A lone tryptophan is the only aromatic residue in the site studied here on RimI, the bacterial acetylase of ribosomal protein S18. It sits in a loop, while nearby strands and helices supply small nonpolar side chains and several arginines. The binder is a nanobody, numbered sequentially along its chain rather than by an antibody scheme. All structures and binding outcomes here are computational predictions, not experimental measurements.

The target sequence is: MDGVRLRAMTVDDAAPLSEAFARIGWHKPVELYQRYLAETSTGVRVCVVAEVAGELAGYVTLLWTSDYPPFREAGVPEVCDLNVLPHLRRRGVGAALLGAVEDAAGRRGGTVGLGVGLHPGYGAAQRLYTARGYLPDGRGAVRDHRPVAEGATVPLDDDTCLMLTRALGAHHP

The starting nanobody is: QVQLQESGGGLVQPGGSLRLSCAASGTISDDNAMGWYRQAPGKERELVASILLGTITHYAESVEGRFTISRDNVKNTLYLQMNSLKPEDTAMYYCRDDRSGSWGQGTQVTVSS

Folding the sequences together gives this model.
Amino acid sequence: MDGVRLRAMTVDDAAPLSEAFARIGWHKPVELYQRYLAETSTGVRVCVVAEVAGELAGYVTLLWTSDYPPFREAGVPEVCDLNVLPHLRRRGVGAALLGAVEDAAGRRGGTVGLGVGLHPGYGAAQRLYTARGYLPDGRGAVRDHRPVAEGATVPLDDDTCLMLTRALGAHHP
Amino acid sequence: QVQLQESGGGLVQPGGSLRLSCAASGTISDDNAMGWYRQAPGKERELVASILLGTITHYAESVEGRFTISRDNVKNTLYLQMNSLKPEDTAMYYCRDDRSGSWGQGTQVTVSS
Repeated sequence: MDGVRLRAMTVDDAAPLSEAFARIGWHKPVELYQRYLAETSTGVRVCVVAEVAGELAGYVTLLWTSDYPPFREAGVPEVCDLNVLPHLRRRGVGAALLGAVEDAAGRRGGTVGLGVGLHPGYGAAQRLYTARGYLPDGRGAVRDHRPVAEGATVPLDDDTCLMLTRALGAHHP
Repeated sequence: QVQLQESGGGLVQPGGSLRLSCAASGTISDDNAMGWYRQAPGKERELVASILLGTITHYAESVEGRFTISRDNVKNTLYLQMNSLKPEDTAMYYCRDDRSGSWGQGTQVTVSS
């Protein structure tokens, strides 16, 4: 029994999530979750929360229409903001959350995408995505939804990422 | 706007079972959470169970292991299977669709000997 339970994010989660990540030094303001919930109410985003033994453990969202033009034009939904509290990592929380939104994406199409950061804080995420069969989309590094030009200098912060995709099945009609 | 109609309530002895149904007008989407709530006399309405994406279920602690929520998208129907019923489960039960904010009119469940 792994003890990971998934559920819909609700308005009551905004403050507890913000506080939980603040305790580990991450700025995740309440307004972020309120925006996610407003987007959920209009069908734009799906938000999933994970719990372990009744304690908030992490969350993920799926954005049906990506802001990254290649994904949007190809109809590829984007996994956004997959976050697991560090003390609850290595219990399968990230994989469970990712699996839930991959299943959702697979009911509408055959591909899901995401962006992953490039600094060492994203090392665990990079390993998770690669192990699950995500591959680079072939367009190189991206910042502000635009390709980073060859020879350019950009900050290696949370906004510079590599866009990856995964095929969600081999079955065809 | 989604219209919701509950059915299946009734009087049952402790330890018994009931299955509630919530028929929806129009198409309900898997990407919205739907749920069952209950309200006992003089108390606030509380969440009993919810389902998201057709497979992600959540239960109030007081009903976990005894109640099961499910959806049938072909019939546009949300279900609540209630087993091992207790007197404290007595309440009016309501179905809700989170996207539209719609509620049904409710179905009464009464558990007494």

At the outset, the binder's CDR1 residues Asp30 and Asp31 form salt bridges with target Arg107 and Arg108, respectively. CDR2 supplies the nonpolar contacts through Leu52, Leu53, Ile56 and His58, and framework Glu64 pairs with target Arg5. Each round makes substitutions in the baseline, the best nanobody so far, and is judged against it.

## Round 1: positions 52 and 53

The CDR2 pair p.Leu52Trp + p.Leu53Val ranks worse than the starting design. In the baseline, Leu52 rests against target Ala8, and Leu53 against target Val46 and Ala104. The variant cannot be placed on the target with confidence. A bulky indole may crowd the strand carrying Ala8, but this round cannot separate that effect from the shortening at position 53.

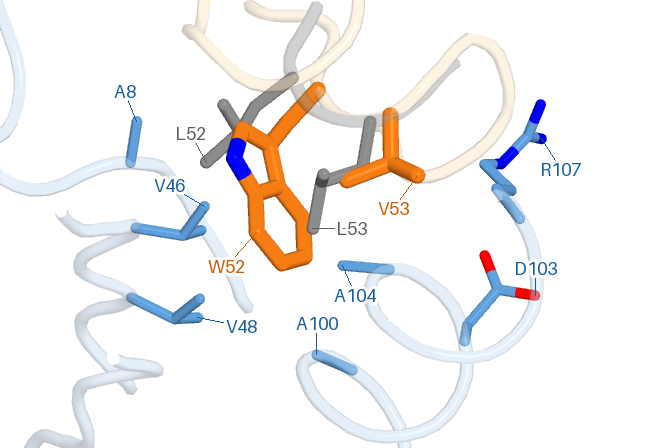
Binder p.Leu52Trp + p.Leu53Val near target Ala8, Val46 and Ala104, with old side chains gray, new ones orange and target residues blue. In every panel, a dashed line is a polar contact in that particular model; the text follows the consensus of the predictions, so the two can differ.

## Round 2: positions 30 and 56

With p.Asp30Ser + p.Ile56Ser, the design is inferior by the score. Asp30 supplies a salt bridge to target Arg107, while Ile56 covers target Leu6, Arg7 and Val48. Serine offers neither the charge nor the nonpolar bulk, and no reliable binding mode emerges. Either loss could be responsible.

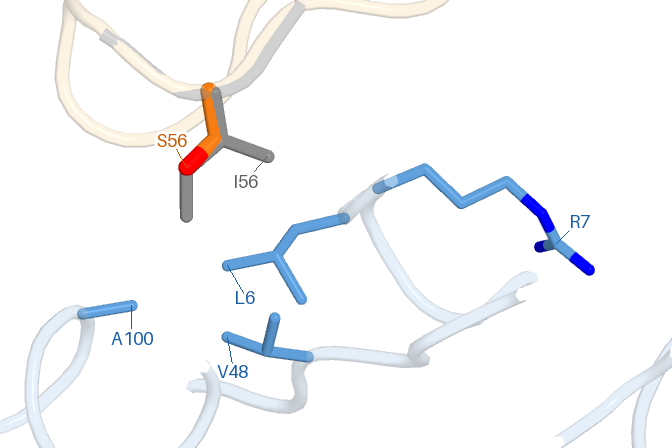
Binder p.Ile56Ser beside target Leu6, Arg7, Val48 and Ala100, with the variant laid onto the earlier design's pose.

## Round 3: position 54

The CDR2 substitution p.Gly54Asp is expected to enhance affinity greatly, and it becomes part of the baseline. Neither glycine nor aspartate here touches the target steadily, so direct contacts do not explain the gain. The new interactions appear in CDR1: Asp30 adds a salt bridge to target Arg108, and Asp31 settles against target Val46. Aspartate may restrict a flexible loop or suit the positive surroundings, though both ideas are inferences.

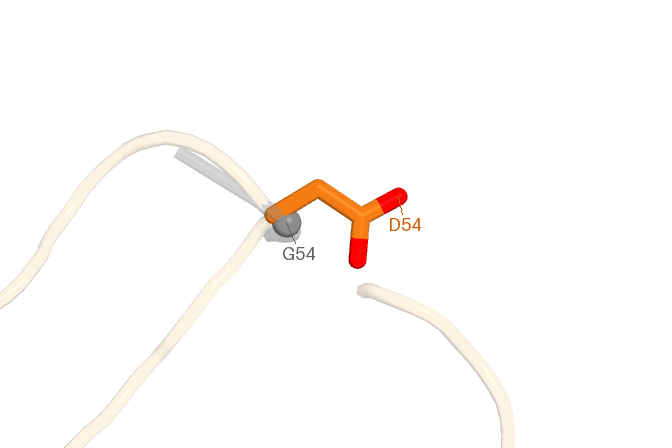
Binder p.Gly54Asp, with no target residue close enough to be drawn.

## Round 4: position 31

Next, p.Asp31Tyr ranks far worse. The baseline's Asp31 does three jobs, touching target Val46, hydrogen bonding to target Trp64 and forming a salt bridge with target Arg108. With tyrosine, the model finds no convincing arrangement of the complex. A large neutral ring probably cannot stand in for a compact carboxylate in this pose.

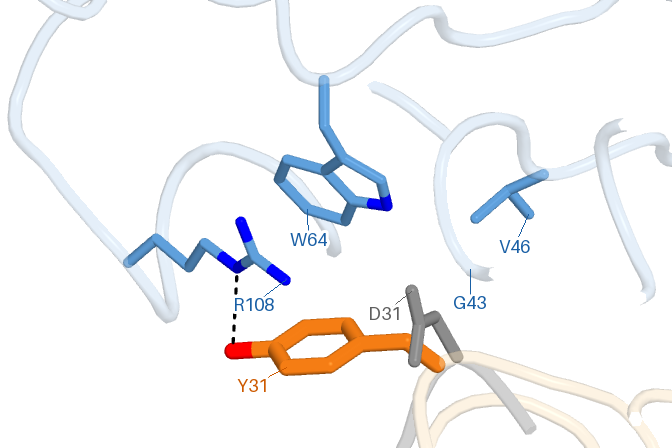
Binder p.Asp31Tyr among target Gly43, Val46, Trp64 and Arg108.

## Round 5: positions 53 and 56

The combination p.Leu53Met + p.Ile56Val is expected to reduce affinity. Met53 keeps the contact with target Ala104 and a backbone hydrogen bond to target Arg107, but it leans onto that arginine and leaves target Val46. Val56 still meets target Leu6 and Arg7, yet misses Val48 and Ala100, which isoleucine reaches. Both substitutions give up nonpolar contact, a plausible cause of the decline, although their shares are unknown.

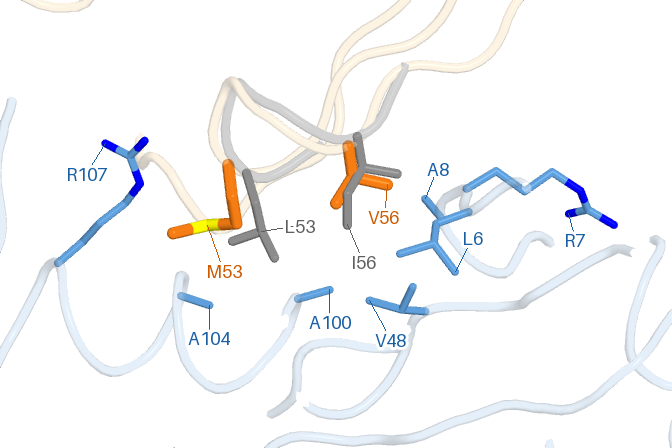
Binder p.Leu53Met + p.Ile56Val with target Leu6, Arg7, Val48, Ala100, Ala104 and Arg107.

## Round 6: positions 33 and 58

The variant p.Ala33Gln + p.His58Phe is markedly inferior by the score. Ala33 in CDR1 only grazes target Ala8, and His58 in CDR2 lies against target Arg7. After the change, the nanobody's placement is uncertain. Glutamine may need more room than alanine leaves, or phenylalanine may be a poorer neighbor for arginine here; neither is tested alone.

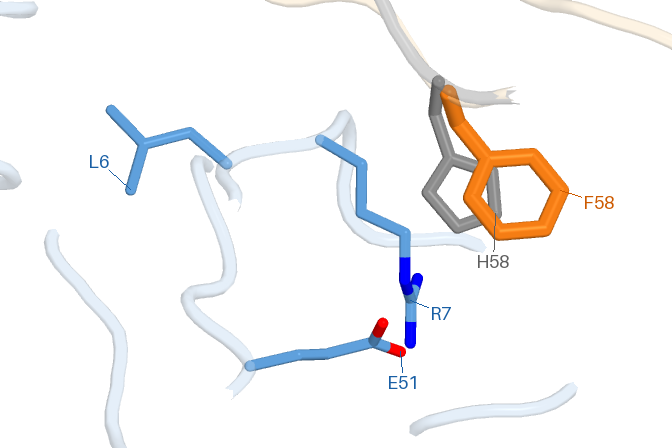
Binder p.His58Phe near target Leu6, Arg7 and Glu51, with the variant laid onto the earlier design's pose.

## Round 7: positions 52 and 99

A large reduction in affinity is expected from p.Leu52Val + p.Arg99Lys. Leu52 spans target Ala8 and Val46, while Arg99 in CDR3 rests against target Ser41. Both substitutions look conservative, yet the variant has no dependable modelled pose. Valine has less reach and lysine lacks the flat guanidinium group, so either could disturb the fit.

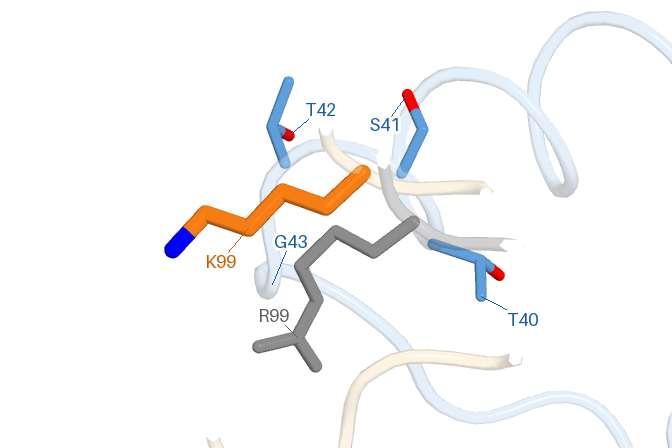
Binder p.Arg99Lys beside target Thr40, Ser41, Thr42 and Gly43.

## Round 8: position 53

On its own, p.Leu53Lys ranks far below the baseline. Leucine lies against target Val46 and Ala104, with its backbone hydrogen bonded to target Arg107. The lysine variant yields no trustworthy complex. The likely difficulty is a positive charge placed on a nonpolar patch, next to an arginine of like charge.

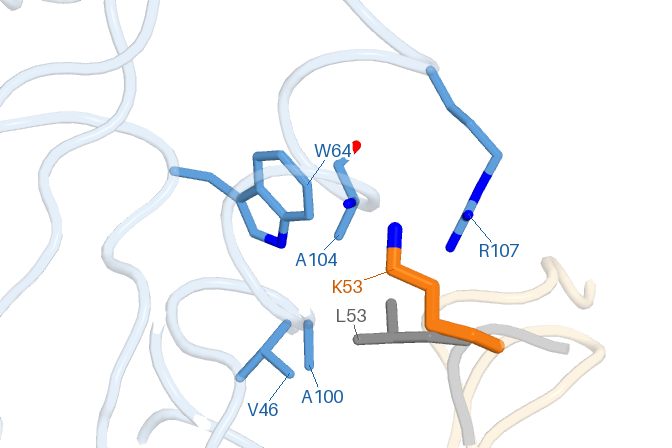
Binder p.Leu53Lys near target Val46, Trp64, Ala104 and Arg107, with the variant laid onto the earlier design's pose.

## Round 9: position 31

The charge reversal p.Asp31Lys is expected to reduce affinity sharply. It removes the carboxylate that engages target Trp64 and Arg108 beside Val46, and the model no longer settles on a binding mode. In the baseline's pose, lysine would face Arg108 with a like charge. Together with the tyrosine result, this suggests that this particular arrangement depends on Asp31.

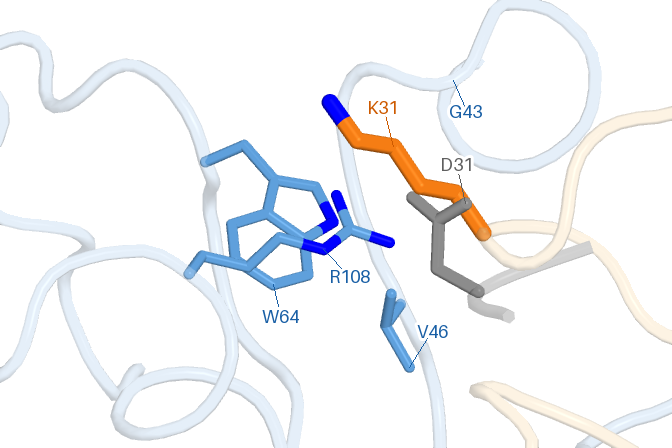
Binder p.Asp31Lys among target Gly43, Val46, Trp64 and Arg108.

## Round 10: position 99

By the score, p.Arg99Gln is far inferior to the baseline. Arginine's only steady partner is target Ser41, yet the glutamine variant cannot be positioned with any assurance. That modest contact does not readily explain so large a drop.

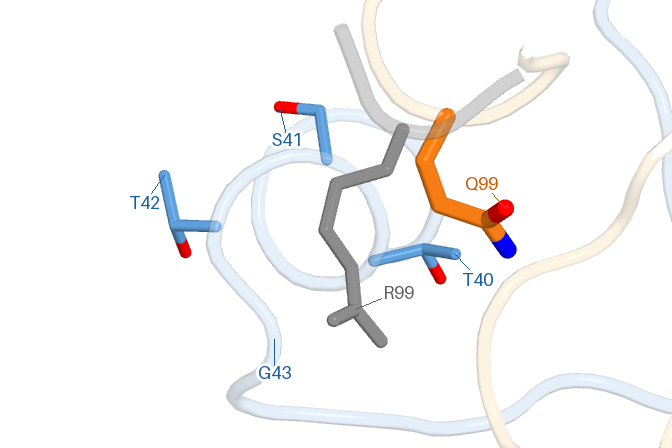
Binder p.Arg99Gln beside target Thr40, Ser41, Thr42 and Gly43, with the variant laid onto the earlier design's pose.

## Round 11: positions 31 and 99

Together, p.Asp31Lys + p.Arg99Ala rank better, and both join Asp54 in the baseline. The nanobody shifts on the target. Lys31 leaves aspartate's partners, target Val46, Trp64 and Arg108, and hydrogen bonds to the backbone of target Ser41. Ala99 nestles against target Leu37, Thr40 and Ser41, where arginine meets only Ser41.

Elsewhere, binder Thr55 gains contact with target Arg107, Tyr59 makes a backbone hydrogen bond to target Arg5, and Arg96 forms a salt bridge with target Asp12. In exchange, Asp30 loses its salt bridges to target Arg107 and Arg108, and Leu53 loses its backbone hydrogen bond to Arg107.

Lys31 alone ranks far worse, so its effect depends on position 99. Perhaps the small alanine lets CDR3 approach the target helix, allowing a pose in which lysine has a partner. Ala99 is not tested alone, so the credit belongs to the pair.

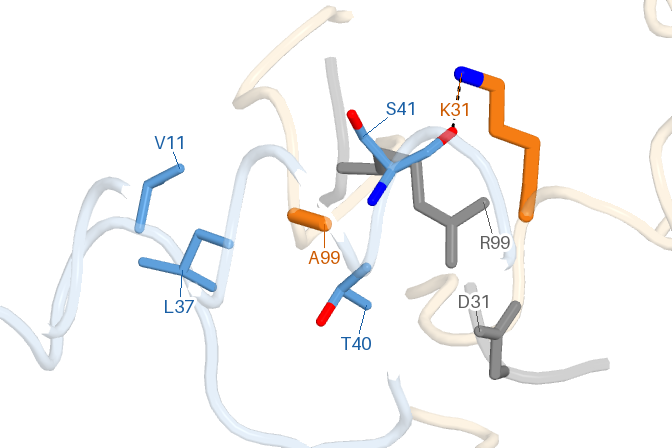
Binder p.Asp31Lys + p.Arg99Ala with target Val11, Leu37, Thr40 and Ser41, the old binder laid onto the new pose.

## Round 12: position 98

The CDR3 substitution p.Asp98Leu ranks about level with the baseline and is not kept. Both residues touch target Thr10 and form a backbone-to-backbone hydrogen bond with target Val11. Such a bond needs no particular side chain, which probably explains why charge can be exchanged for hydrocarbon.

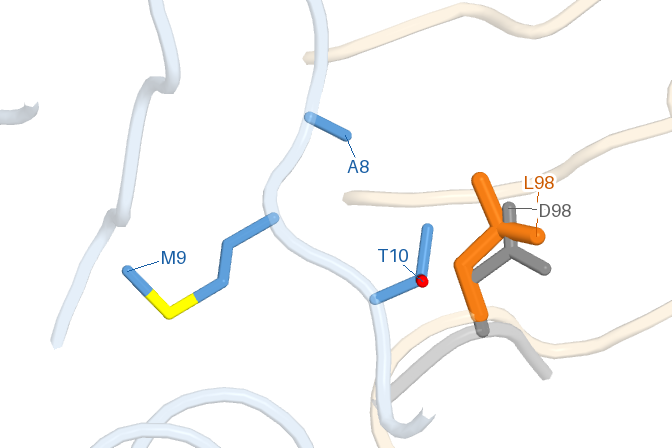
Binder p.Asp98Leu beside target Ala8, Met9 and Thr10.

## Round 13: position 30

With p.Asp30Arg, expected affinity falls steeply. In the shifted pose, Asp30 makes a main-chain hydrogen bond with the backbone of target Gly43. Arg30 has no lasting target contact, and binder Ala99 also loses touch with target Leu37. A long, positive side chain may displace the loop, so even a backbone contact can be sensitive to substitution.

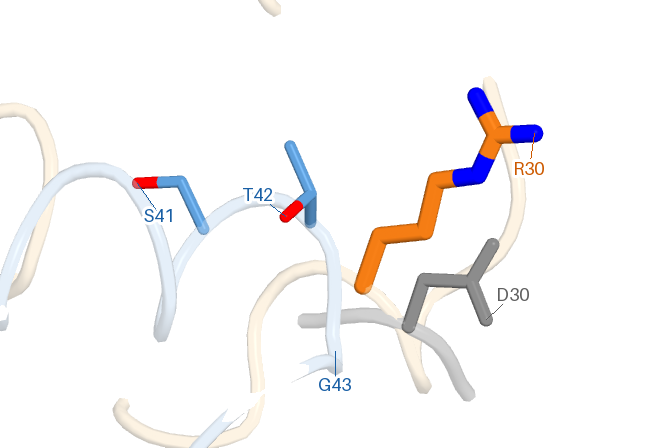
Binder p.Asp30Arg near target Ser41, Thr42 and Gly43.

## Round 14: position 98

The score barely distinguishes p.Asp98Glu from the baseline, which stays in place. Glutamate preserves the contact with target Thr10 and the backbone hydrogen bond to target Val11. Like leucine, it suggests that the main chain does most of the work here.

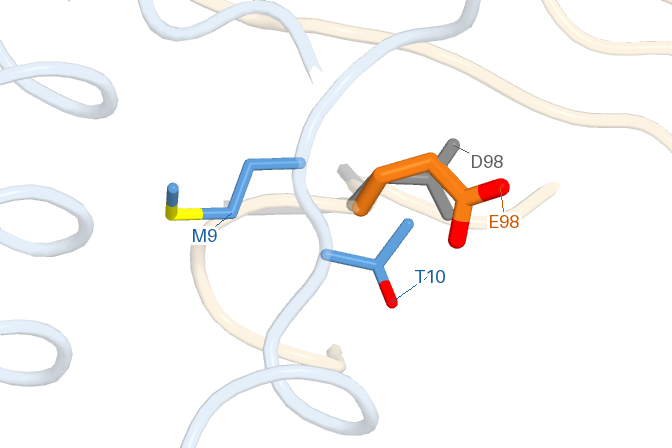
Binder p.Asp98Glu beside target Met9 and Thr10.

## Round 15: positions 58 and 98

Expected affinity is essentially unchanged by p.His58Glu + p.Asp98Leu, and neither is carried forward. Leu98 again keeps its contacts with target Thr10 and Val11. Glu58 stays against target Arg7 and adds a salt bridge to target Arg5, but comes close to the like charge of target Glu51. Meanwhile, binder Tyr59 and Glu64 lose their bonds to target Arg5, and Thr55 leaves target Arg107. The new salt bridge seems to trade against existing interactions.

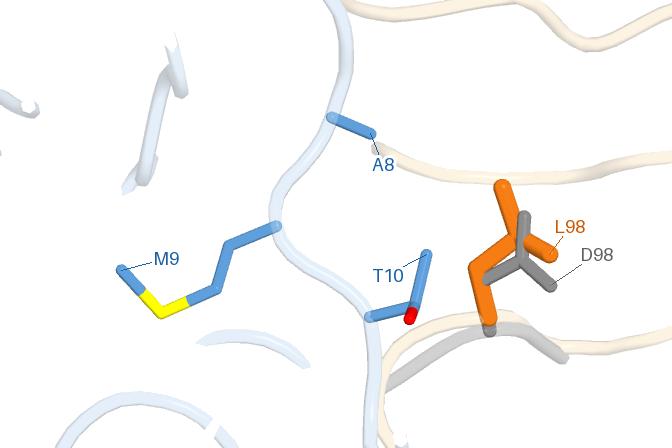
Binder p.Asp98Leu beside target Ala8, Met9 and Thr10.

## Round 16: position 55

In CDR2, p.Thr55Glu ranks far worse. Threonine lies against target Arg107, but with glutamate the model offers no credible docking. A salt bridge might seem available, yet opposite charges also need suitable geometry. The longer side chain may fit poorly or repel the neighboring binder Asp54.

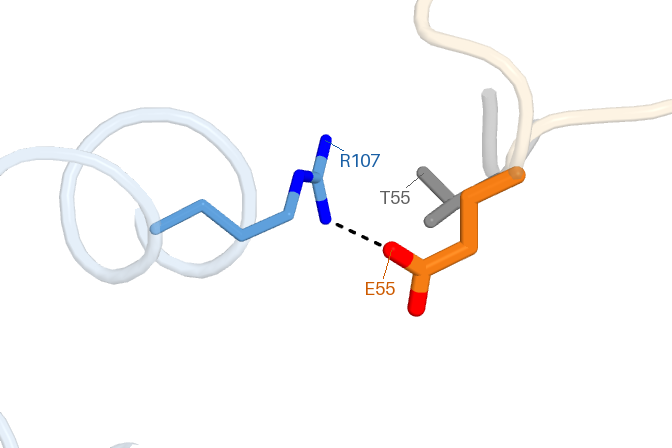
Binder p.Thr55Glu next to target Arg107.

## Round 17: positions 53 and 56

The pair p.Leu53Val + p.Ile56Leu is comparable to the baseline by the score and is not adopted. Val53 retains leucine's contacts with target Val46 and Ala104. Leu56 keeps isoleucine's contacts with target Leu6 and Val48 and adds Arg7. Unlike the pair in round 5, this one preserves the nonpolar coverage, which may be why it is tolerated. It also casts suspicion on Trp52 in round 1, although the baseline and pose have since changed.

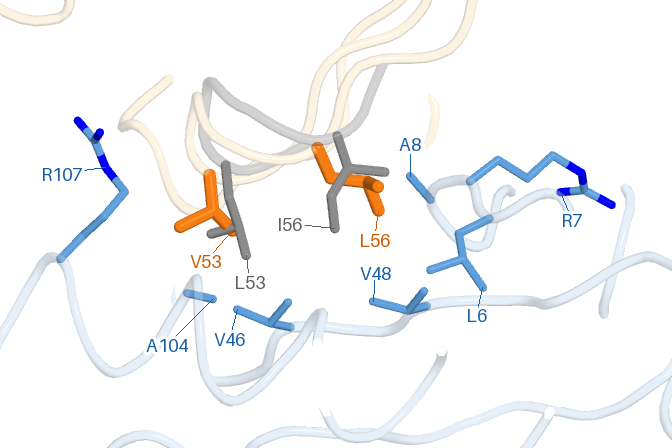
Binder p.Leu53Val + p.Ile56Leu with target Leu6, Arg7, Val46, Val48 and Ala104.

## What the target asks of a binder

The overall best is the round 11 design, carrying p.Asp31Lys + p.Gly54Asp + p.Arg99Ala. It ranks far better than the start, and its predicted interface is moderately confident.

Its sequence is: QVQLQESGGGLVQPGGSLRLSCAASGTISDKNAMGWYRQAPGKERELVASILLDTITHYAESVEGRFTISRDNVKNTLYLQMNSLKPEDTAMYYCRDDASGSWGQGTQVTVSS

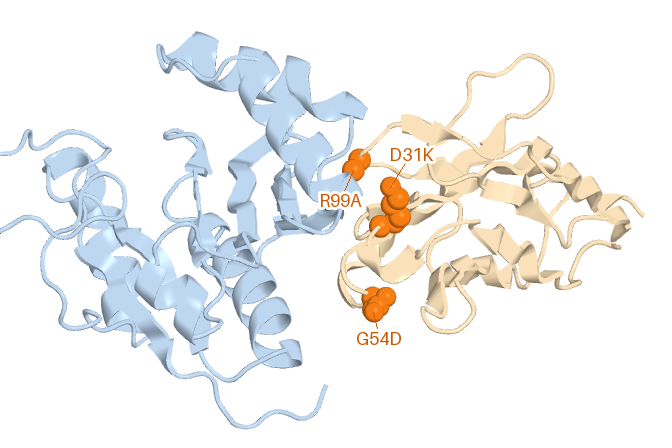
The final complex, with the target pale blue, the binder pale orange and the side chains that differ from the start as orange spheres.

The predictions favor a nonpolar CDR2 core. Binder Leu52 covers target Ala8 and Val46, leucine or valine at 53 covers target Val46 and Ala104, and isoleucine or leucine at 56 reaches target Leu6 and Val48. Within that loop, they prefer aspartate to glycine at 54, despite its lack of direct contact, and threonine to glutamate against target Arg107 at 55.

Around this core, they favor a small Ala99 against target Leu37, Thr40 and Ser41, combined with Lys31 reaching the Ser41 backbone. Binder Asp30 holds the backbone of target Gly43, and position 98 bonds to that of target Val11 whether it is aspartate, glutamate or leucine. Binder His58 rests against target Arg7, Tyr59 and Glu64 engage target Arg5, and Arg96 pairs with target Asp12.

The modelled results argue against lysine at 53, arginine at 30 and glutamate at 55. They also disfavor glutamine at 99 in the earlier pose, and tyrosine or lysine at 31 while Arg99 remains. More tentatively, because those substitutions come in pairs, they discourage resizing Leu52 or shortening the side chain at 56.